Mutating a nanobody against an archaeal uL30-like protein

This site posed the problem of covering a partly hydrophobic helical surface while satisfying the threonine hydroxyls, exposed backbone and lysines in and around it. The target was the large ribosomal subunit protein uL30-like ferredoxin-like fold domain-containing protein from unclassified Candidatus Micrarchaeota, and the binder was a 121-residue nanobody. All structures were computed, and every verdict on binding was a prediction from those models, with nothing measured.

Target sequence: MISVIRVRAGTPNPTARKTLELLRLTKVNHCILLEETPAIMGMVQACKDYITWGVPSEEVVKKMIAKRGEEKKAGGEKGKVKGKKEGVVKKKAGPKYPVFRLSPPRKGWTSIKRQYPEGALGKRKDMDKLLLRMI

Starting nanobody: QVQLQESGGGLVQPGGSLRLSCAASGFTYDDYFLSWVRQAPGEGREWVSSILVALGIPYYADSVKGRFTIARDNVKNTLYLLMDSLKSDDTAVYYCARDSLPSLLNPEVYWGQGTQVTVSS

Predicted starting complex, target first:
Amino acid sequence: MISVIRVRAGTPNPTARKTLELLRLTKVNHCILLEETPAIMGMVQACKDYITWGVPSEEVVKKMIAKRGEEKKAGGEKGKVKGKKEGVVKKKAGPKYPVFRLSPPRKGWTSIKRQYPEGALGKRKDMDKLLLRMI
Amino acid sequence: QVQLQESGGGLVQPGGSLRLSCAASGFTYDDYFLSWVRQAPGEGREWVSSILVALGIPYYADSVKGRFTIARDNVKNTLYLLMDSLKSDDTAVYYCARDSLPSLLNPEVYWGQGTQVTVSS
């Protein structure tokens, strides 16, 4: 599993633009969680000049889901109910994870035109630290 | 059941060309990627190229961009990798793979058995 975050705005080339739309990375600071598959690595490479990605820990993913999970229906509920909602519903194919609308990282992005570690773009080893600065 | 079988590998000299084929059967969905992934001896798998089948959008690793071309024959349901200007660094087992779009629930990846490409003088 990798997390992918949109770092900078702009009008990418047509392939990168379509790829960012397919990944649902339409705004800066939006984050998605993806499985590492051949197709995903291709899509990430096509838009590498606009994103950063890395492997988050399970603990940080849990925190992110808890604080920034899917947009709930308007009028969210208060308190936890003991009963679980496990009814069978008609299935609709859809993304496994929502788009996480994160805050800008504390202290801001480093250079958005250079690759990690000198800048913000590309594959990074410190995804947990970055995510904790944004949730 | 999805089945993938690669062919077309072999021994070639530097600067040479090869065309790999991947015969695909058992496909039940149109929204998927077909990919080429290679593995050199003693190394991990390296993504090479993909095509989004429904839209015909090709993707290439920087290491092969401009030298390799991914193509699909819709009639025969066959994936190709046209490799030009081959280098010794291209020596690897090449695998064909199929996976679903990243937005689908429970994405699946199917792999072929691989075909050997050897580039040496």
């Amino acid at each position: 599993m990798i997390s992918v975050i949109r770092v900078r705005a702009g009008t990418p080339n047509p392939t990168a633009r379509k790829t960012l739309e397919l990944l649902r990375l339409t705004k800066v600071n939006h984050c998605i969680l993806l499985e590492e598959t051949p197709a995903i690595m291709g899509m990430v490479q096509a838009c590498k000049d606009y994103i950063t990605w890395g492997v988050p820990s399970e603990e940080v993913v849990k925190k992110m889901i808890a604080k920034r999970g899917e947009e709930k229906k308007a009028g969210g509920e208060k308190g936890k109910v003991k009963g679980k909602k496990e009814g069978v519903v008609k299935k609709k194919a859809g993304p496994k994870y929502p788009v996480f609308r994160l805050s800008p990282p504390r202290k801001g992005w480093t250079s958005i035109k250079r690759q990690y570690p000198e800048g913000a773009l590309g594959k990074r080893k410190d995804m947990d630290k970055l995510l904790l600065r944004m949730i | 059941q999805v089945q993938l079988q690669e062919s077309g590998g072999g021994l070639v000299q530097p600067g040479g060309s090869l065309r790999l084929s991947c015969a695909a059967s058992g496909f039940t969905y149109d929204d998927y990627f077909l990919s080429w992934v290679r593995q050199a001896p003693g190394e991990g798998r390296e993504w090479v190229s993909s095509i989004l089948v429904a839209l015909g959008i090709p993707y290439y690793a920087d290491s092969v961009k401009g030298r390799f071309t991914i193509a699909r024959d819709n009639v025969k349901n066959t994936l190709y990798l046209l490799m030009d200007s081959l280098k010794s660094d291209d020596t690897a087992v090449y695998y064909c793979a199929r996976d679903s779009l990243p937005s689908l629930l429970n994405p699946e990846v199917y792999w072929g058995q691989g075909t050997q490409v050897t580039v040496s003088s």

Numbering ran sequentially along each chain, without an antibody scheme. In the starting model, the binder's framework residues Val37, Trp47 and Trp111 surrounded target Pro38, and its Asp62 paired with target Lys48. Phe33 in CDR1 covered target Ala39 and Met43, Tyr59 in CDR2 hydrogen-bonded to target Thr19, and Asp99 in CDR3 bonded to target Thr37 and the Ala39 backbone. Each candidate was a mutated nanobody, compared with the parent sequence, meaning the best design up to that point.

Predicted binding with serine 103 to arginine held steady. This CDR3 serine had only grazed target Gly94, Pro95 and Lys96, and arginine found no lasting partner. Binder Leu55 settled against target Lys18 without evident benefit, and the parent sequence stood.

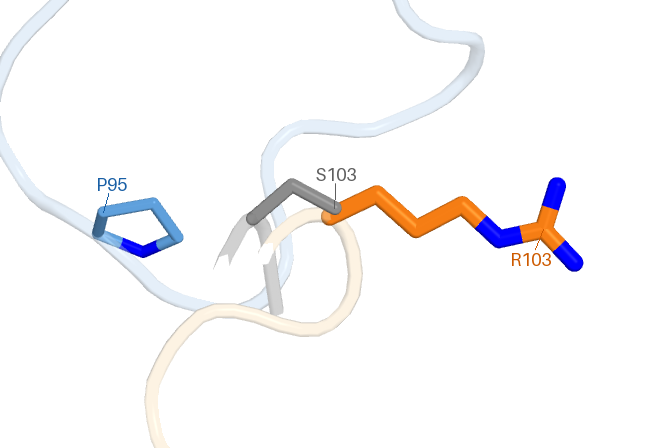
Serine 103 to arginine near target Pro95, with the old side chain gray, the new one orange and the target blue. Dashes in these pictures mark polar contacts in a single prediction; only those that persist from model to model count as bonds in the text.

With leucine 55 to aspartate and asparagine 106 to tyrosine, the candidate was predicted to bind more tightly. In CDR2, a leucine that had brushed target Lys18 became a carboxylate that formed a salt bridge with it. In CDR3, tyrosine just reached target Lys91 and Lys92, where asparagine had made no stable contact. The charge pair seemed the likelier explanation, though neither mutation was tested alone. Both entered the parent sequence.

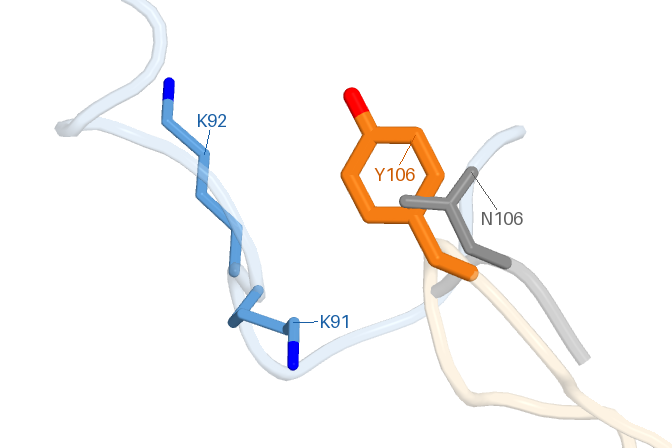
Asparagine 106 to tyrosine, with target Lys91 and Lys92.

Serine 35 to tyrosine, aspartate 99 to threonine and valine 109 to histidine were predicted to make a far poorer binder. The original residues all faced target Thr37, Pro38 or Ala39, and the candidate could not be placed reliably. Lost hydrogen bonds or crowding could have been responsible, and the set was dropped.

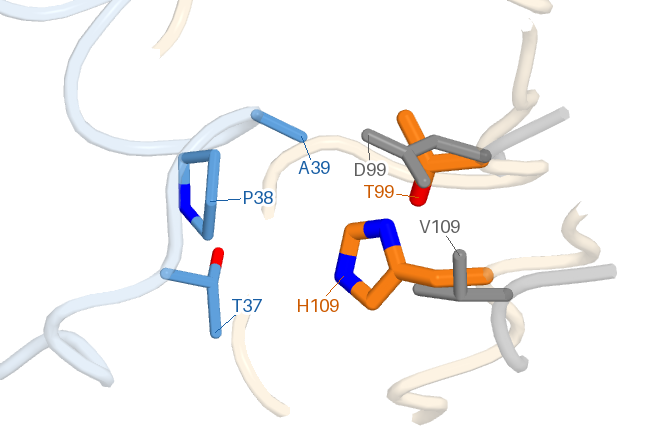
Aspartate 99 to threonine and valine 109 to histidine, with target Thr37, Pro38 and Ala39.

The predicted effect of serine 35 to glutamate with proline 107 to arginine was weaker binding. Binder Ser35 had lightly touched target Pro38 and Ala39, and binder Pro107 had skimmed target Glu35. Arginine might have paired with that acid, but no trustworthy pose emerged to show it. Neither mutation was kept.

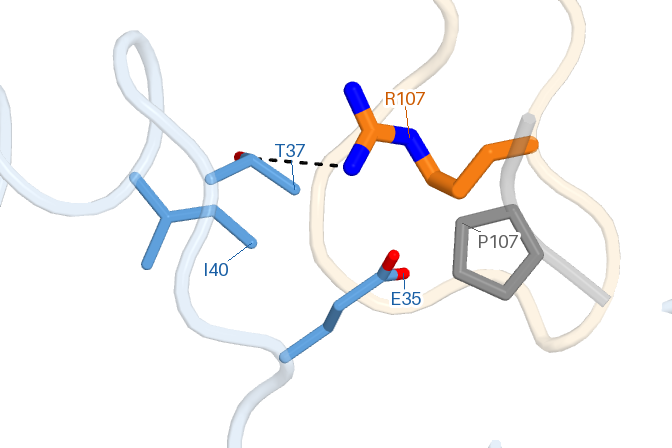
Proline 107 to arginine, with target Glu35, Thr37 and Ile40.

After aspartate 99 to phenylalanine and leucine 104 to glutamine, the nanobody was expected to bind much more loosely. The ring could not reproduce the acid's hydrogen bonds to target Thr37 and Ala39, while the leucine had only skimmed target Gly94 and Pro95, making position 99 the likelier cause. This candidate also lacked a reliable pose and was discarded.

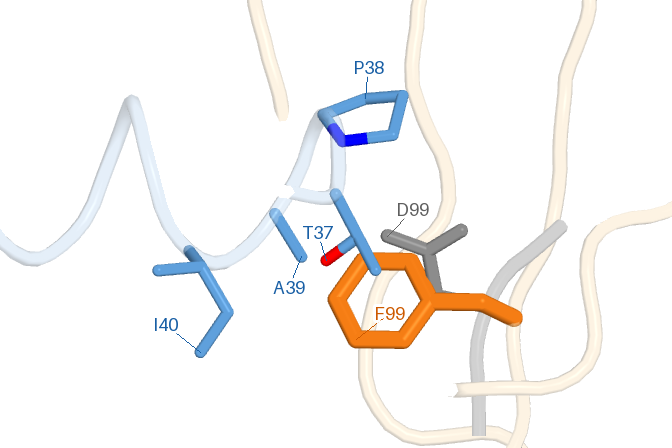
Aspartate 99 to phenylalanine laid onto the earlier pose, with target Thr37 through Ile40.

Predicted binding with isoleucine 57 to glutamine, aspartate 99 to valine and valine 109 to tryptophan worsened sharply. The CDR2 isoleucine had rested on target Lys18, and the original CDR3 valine on target Thr37 and Pro38. The pose was uncertain, but a valine side chain at 99 could not have replaced the aspartate's hydrogen bonds. The parent sequence remained.

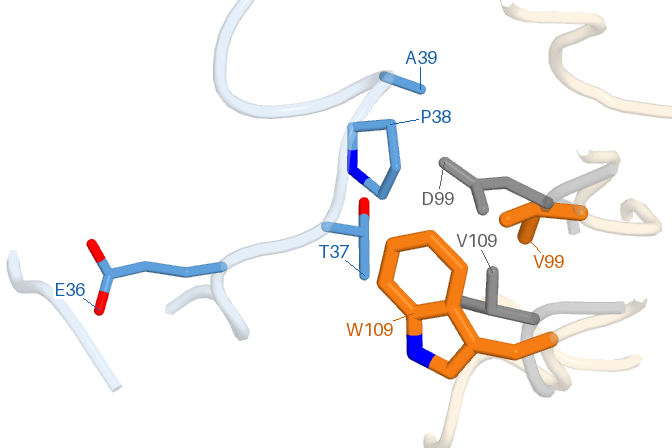
Valine 109 to tryptophan and aspartate 99 to valine laid onto the earlier pose, with target Glu36 through Ala39.

With aspartate 99 to glutamate alone, the candidate was predicted to bind much like the parent sequence. The longer acid preserved the hydrogen bonds to target Thr37 and the Ala39 backbone and also leaned on target Pro38, while binder Tyr59 lost its packing against target Thr19. The site apparently accepted a carboxylate at either length, but aspartate stayed.

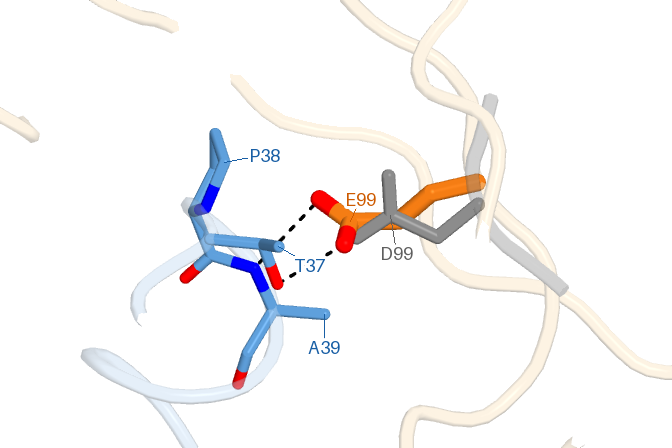
Aspartate 99 to glutamate, with target Thr37, Pro38 and Ala39.

Aspartate 99 to tryptophan, serine 103 to glutamate and valine 109 to leucine were expected to give a far poorer binder. No dependable pose was found. Binder Ser103 had been peripheral, whereas the other mutations removed the carboxylate and added bulk beside target Thr37 and Pro38, a plausible source of trouble. All were rejected.

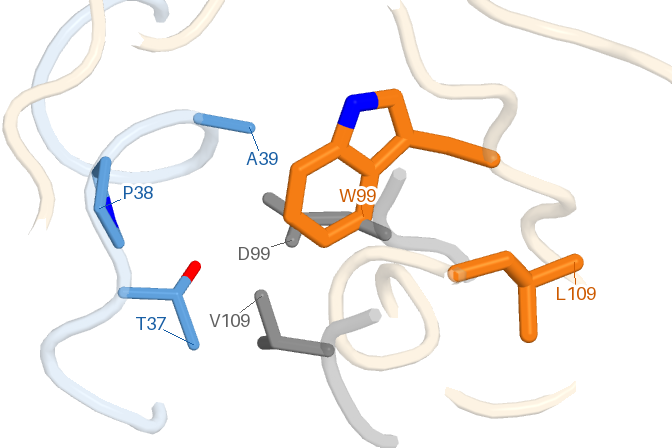
Aspartate 99 to tryptophan and valine 109 to leucine, with target Thr37, Pro38 and Ala39.

The computed effect of proline 58 to threonine, serine 103 to aspartate and leucine 105 to glutamine was stronger binding. Binder position 58 made no lasting contact either way, and Asp103 only grazed target Ala93 through Pro95. Binder Leu105 had shared a backbone hydrogen bond with target Gly94, while glutamine lay against target Pro95 and Lys96. Acidic and polar side chains may have suited this lysine-rich loop, but the credit could not be divided. All three were carried forward.

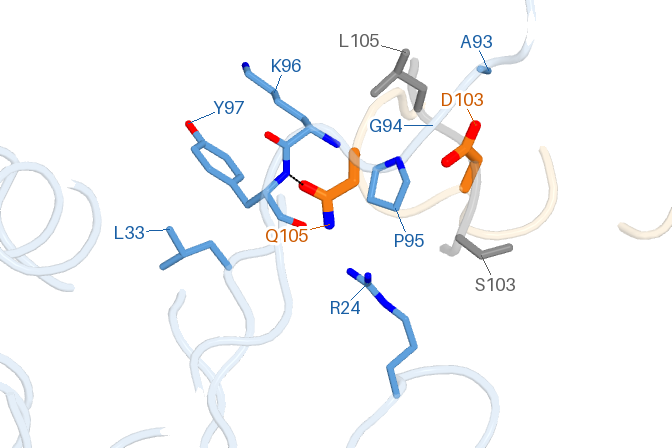
Leucine 105 to glutamine and serine 103 to aspartate, the old binder laid onto the new pose, with target Arg24, Leu33 and Ala93 through Tyr97.

After serine 35 to glutamate alone, the nanobody was predicted to bind far more loosely. Where serine had scarcely touched, glutamate pressed against target Pro38 and Ala39 and hydrogen-bonded to the Ala39 backbone. However, binder Asp99 lost its own bond to that backbone, and binder Val109 came off target Thr37. The two acids probably competed for one site, so the new contact displaced established ones. Serine stayed.

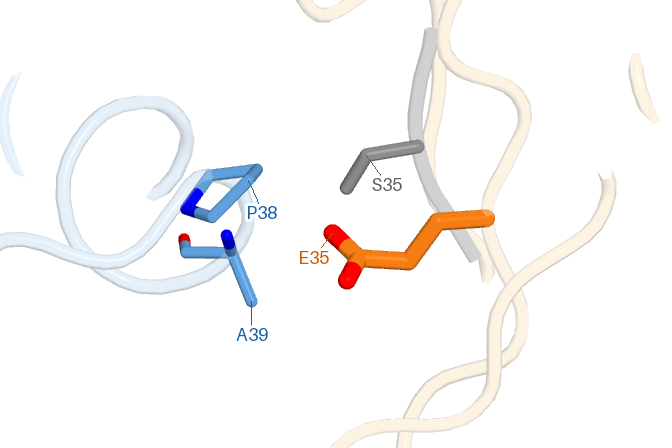
Serine 35 to glutamate, with target Pro38 and Ala39.

Predicted binding with phenylalanine 33 to alanine improved. The ring had covered target Ala39 and Met43, and alanine hardly reached Ala39. In exchange, binder Asp31 formed a salt bridge with target Lys92, binder Ser50 met target Ala39, and binder Asp99 met target Pro38. Removing the ring may have let the surrounding surface seat better. Alanine joined the parent sequence.

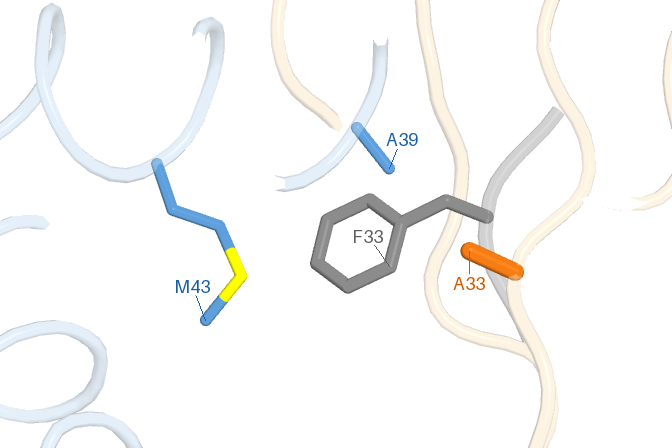
Phenylalanine 33 to alanine, with target Ala39 and Met43.

With aspartate 55 to glutamate and tyrosine 59 to histidine, the candidate was expected to bind about as well as the parent sequence. Binder Asp55 by then only brushed target Lys18 and Leu22, and glutamate rested on Leu22. Histidine kept the tyrosine's hydrogen bond to target Thr19 and its cover of Gly42, Met43 and Ala46, losing the packing against Thr19. Another polar ring seemed adequate, but neither mutation was adopted.

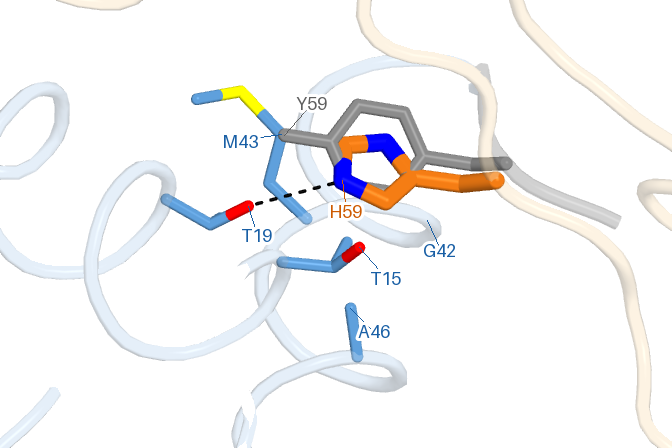
Tyrosine 59 to histidine, with target Thr15, Thr19, Gly42, Met43 and Ala46.

Leucine 104 to lysine and tyrosine 106 to leucine left predicted binding on par with that of the parent sequence. Lysine gave up the leucine's contact with target Lys92, and position 106 had no firm partner before or after. Binder Asp31 also lost its salt bridge, and binder Pro107 left target Glu35. The contacts did not explain why these losses cost so little, and the candidate was set aside.

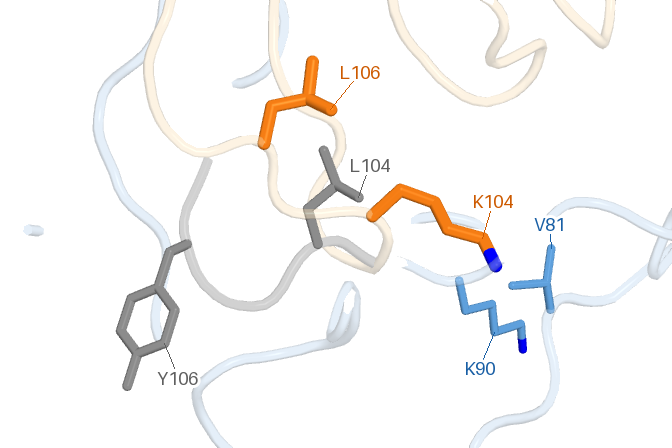
Leucine 104 to lysine and tyrosine 106 to leucine, the old binder laid onto the new pose, with target Val81 and Lys90.

The predicted effect of aspartate 99 to valine alone was much weaker binding. The candidate had no credible pose and was dropped. Valine offered nothing to replace the hydrogen bonds to target Thr37 and the Ala39 backbone. This isolated the position and suggested that losing its acid could have sufficed to sink the earlier combinations that removed it.

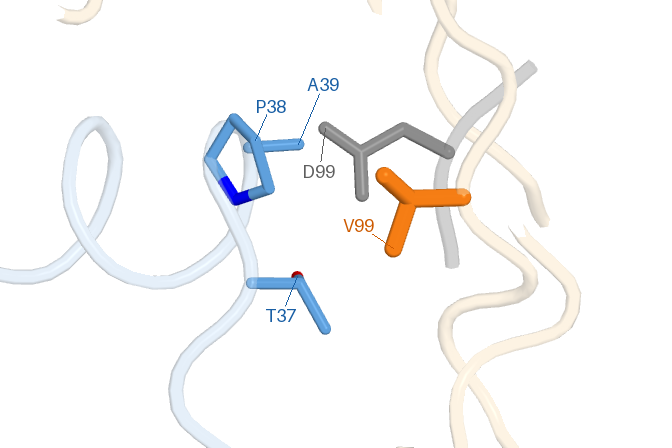
Aspartate 99 to valine laid onto the earlier pose, with target Thr37, Pro38 and Ala39.

After alanine 33 to tryptophan and glutamine 105 to arginine, the nanobody was expected to bind more loosely. Tryptophan covered target Ala39 and Met43, but the contacts gained with alanine vanished, although binder Asp55 regained its salt bridge to target Lys18. Glutamine had lain against target Ala93 and Lys96 with a backbone bond to Gly94, whereas arginine only skimmed that loop. Either renewed bulk or charge repulsion could have hurt, and neither mutation was kept.

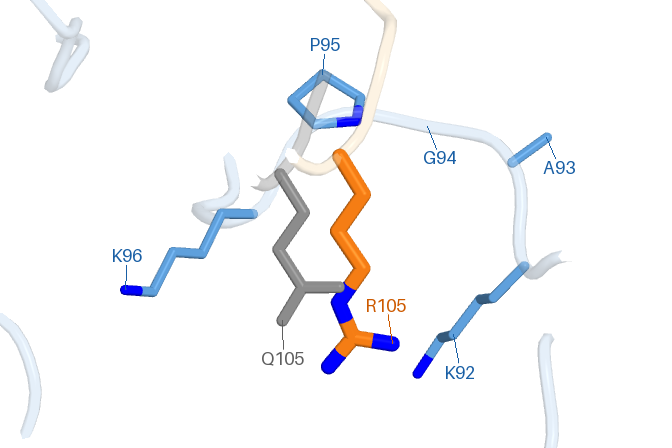
Glutamine 105 to arginine, with target Lys92 through Lys96.

Predicted binding with aspartate 99 to glutamate, tried on this later parent sequence, improved. The hydrogen bonds to target Thr37 and the Ala39 backbone persisted, while the residue's packing against target Pro38 was lost, as was that of binder Ser50 against target Ala39. Those contacts did not explain the gain. Since the same mutation had been neutral earlier, intervening changes, perhaps the smaller Ala33, may have accommodated the longer chain. Glutamate was carried forward.

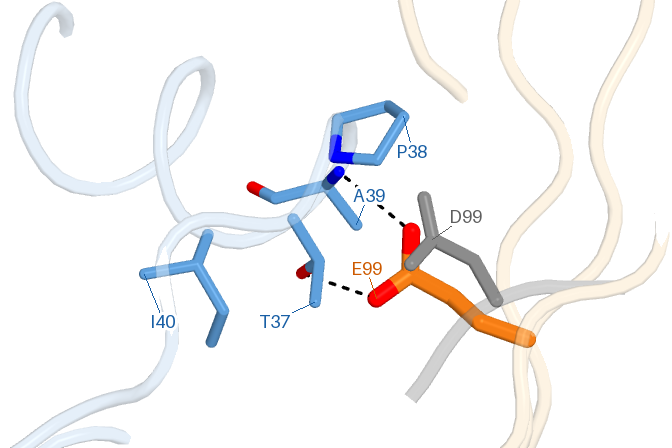
Aspartate 99 to glutamate, with target Thr37 through Ile40.

With glutamate 99 to glycine, leucine 101 to phenylalanine and tyrosine 106 to phenylalanine, the candidate was predicted to bind far more loosely. Glycine lost the acid's contacts, binder position 106 left target Pro95, and binder Trp47 came off target Gln45. Binder Phe101 reached target Leu22 and Met43, where leucine had merely grazed Ala39, but this hydrophobic gain apparently could not compensate. The set was rejected.

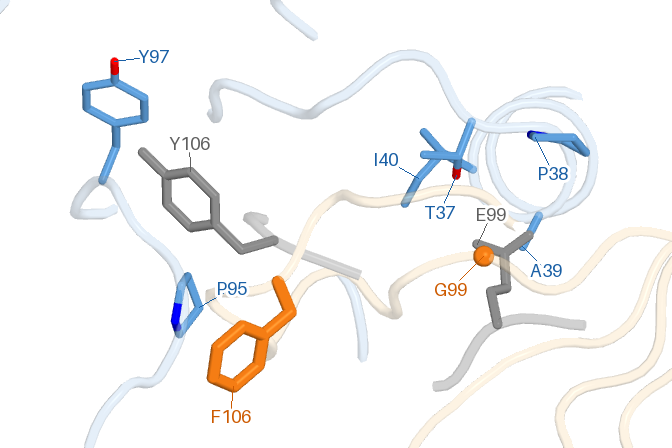
Glutamate 99 to glycine and tyrosine 106 to phenylalanine, with target Thr37 through Ile40, Pro95 and Tyr97.

Alanine 54 to arginine gave a binder predicted to be level with the parent sequence. Neither side chain at this CDR2 position engaged the target consistently. Binder Val109 gained contact with target Pro38 to no clear advantage, and alanine stayed.

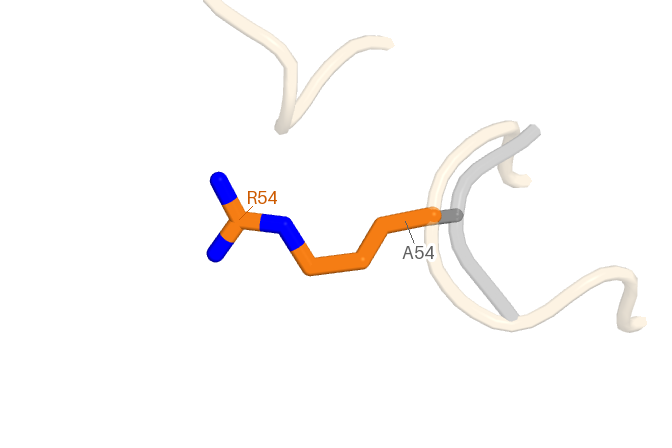
Alanine 54 to arginine, with no target residue close enough to draw.

The best design overall therefore carried Ala33, Asp55, Thr58, Glu99, Asp103, Gln105 and Tyr106. It was predicted to bind far better than the starting nanobody, with moderate confidence in its modelled interface.

Final nanobody: QVQLQESGGGLVQPGGSLRLSCAASGFTYDDYALSWVRQAPGEGREWVSSILVADGITYYADSVKGRFTIARDNVKNTLYLLMDSLKSDDTAVYYCARESLPDLQYPEVYWGQGTQVTVSS

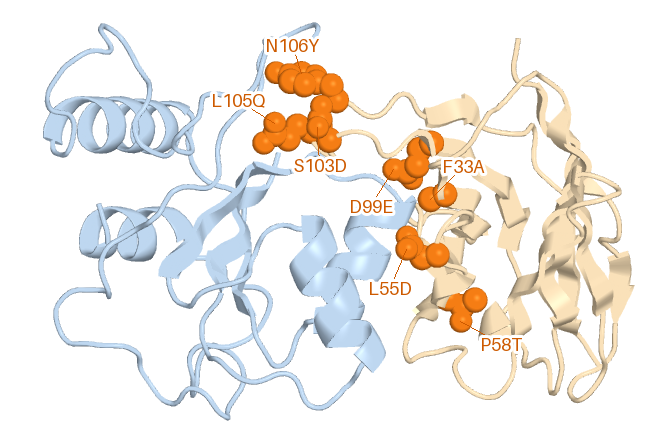
The final complex, with the target pale blue, the binder pale orange and side chains that differ from the start as orange spheres.

The predictions favored, above all, a carboxylate at binder position 99 to meet target Thr37 and the Ala39 backbone, with glutamate preferred in the later background. Nearby they favored small residues, alanine at 33 and serine at 35. Binder Val37, Trp47 and Trp111 enclosed target Pro38, and binder Asp62 paired with target Lys48, although none of these was varied. A hydrogen-bonding ring at binder position 59 suited the surface between target Thr19 and Met43.

At the edges, the favored combinations placed an acid at binder position 55 beside target Lys18, and glutamine at 105, which finally bonded to the backbone of target Leu33 and Tyr97. Binder Leu104 ended against target Leu23 and Ile40, and binder Tyr106 against target Pro95, though both had been replaceable earlier. No candidate with an added arginine or lysine improved predicted binding. The models argued most strongly against removing the acid at 99 or placing a rival acid at 35, and more mildly against a bulky ring at 33.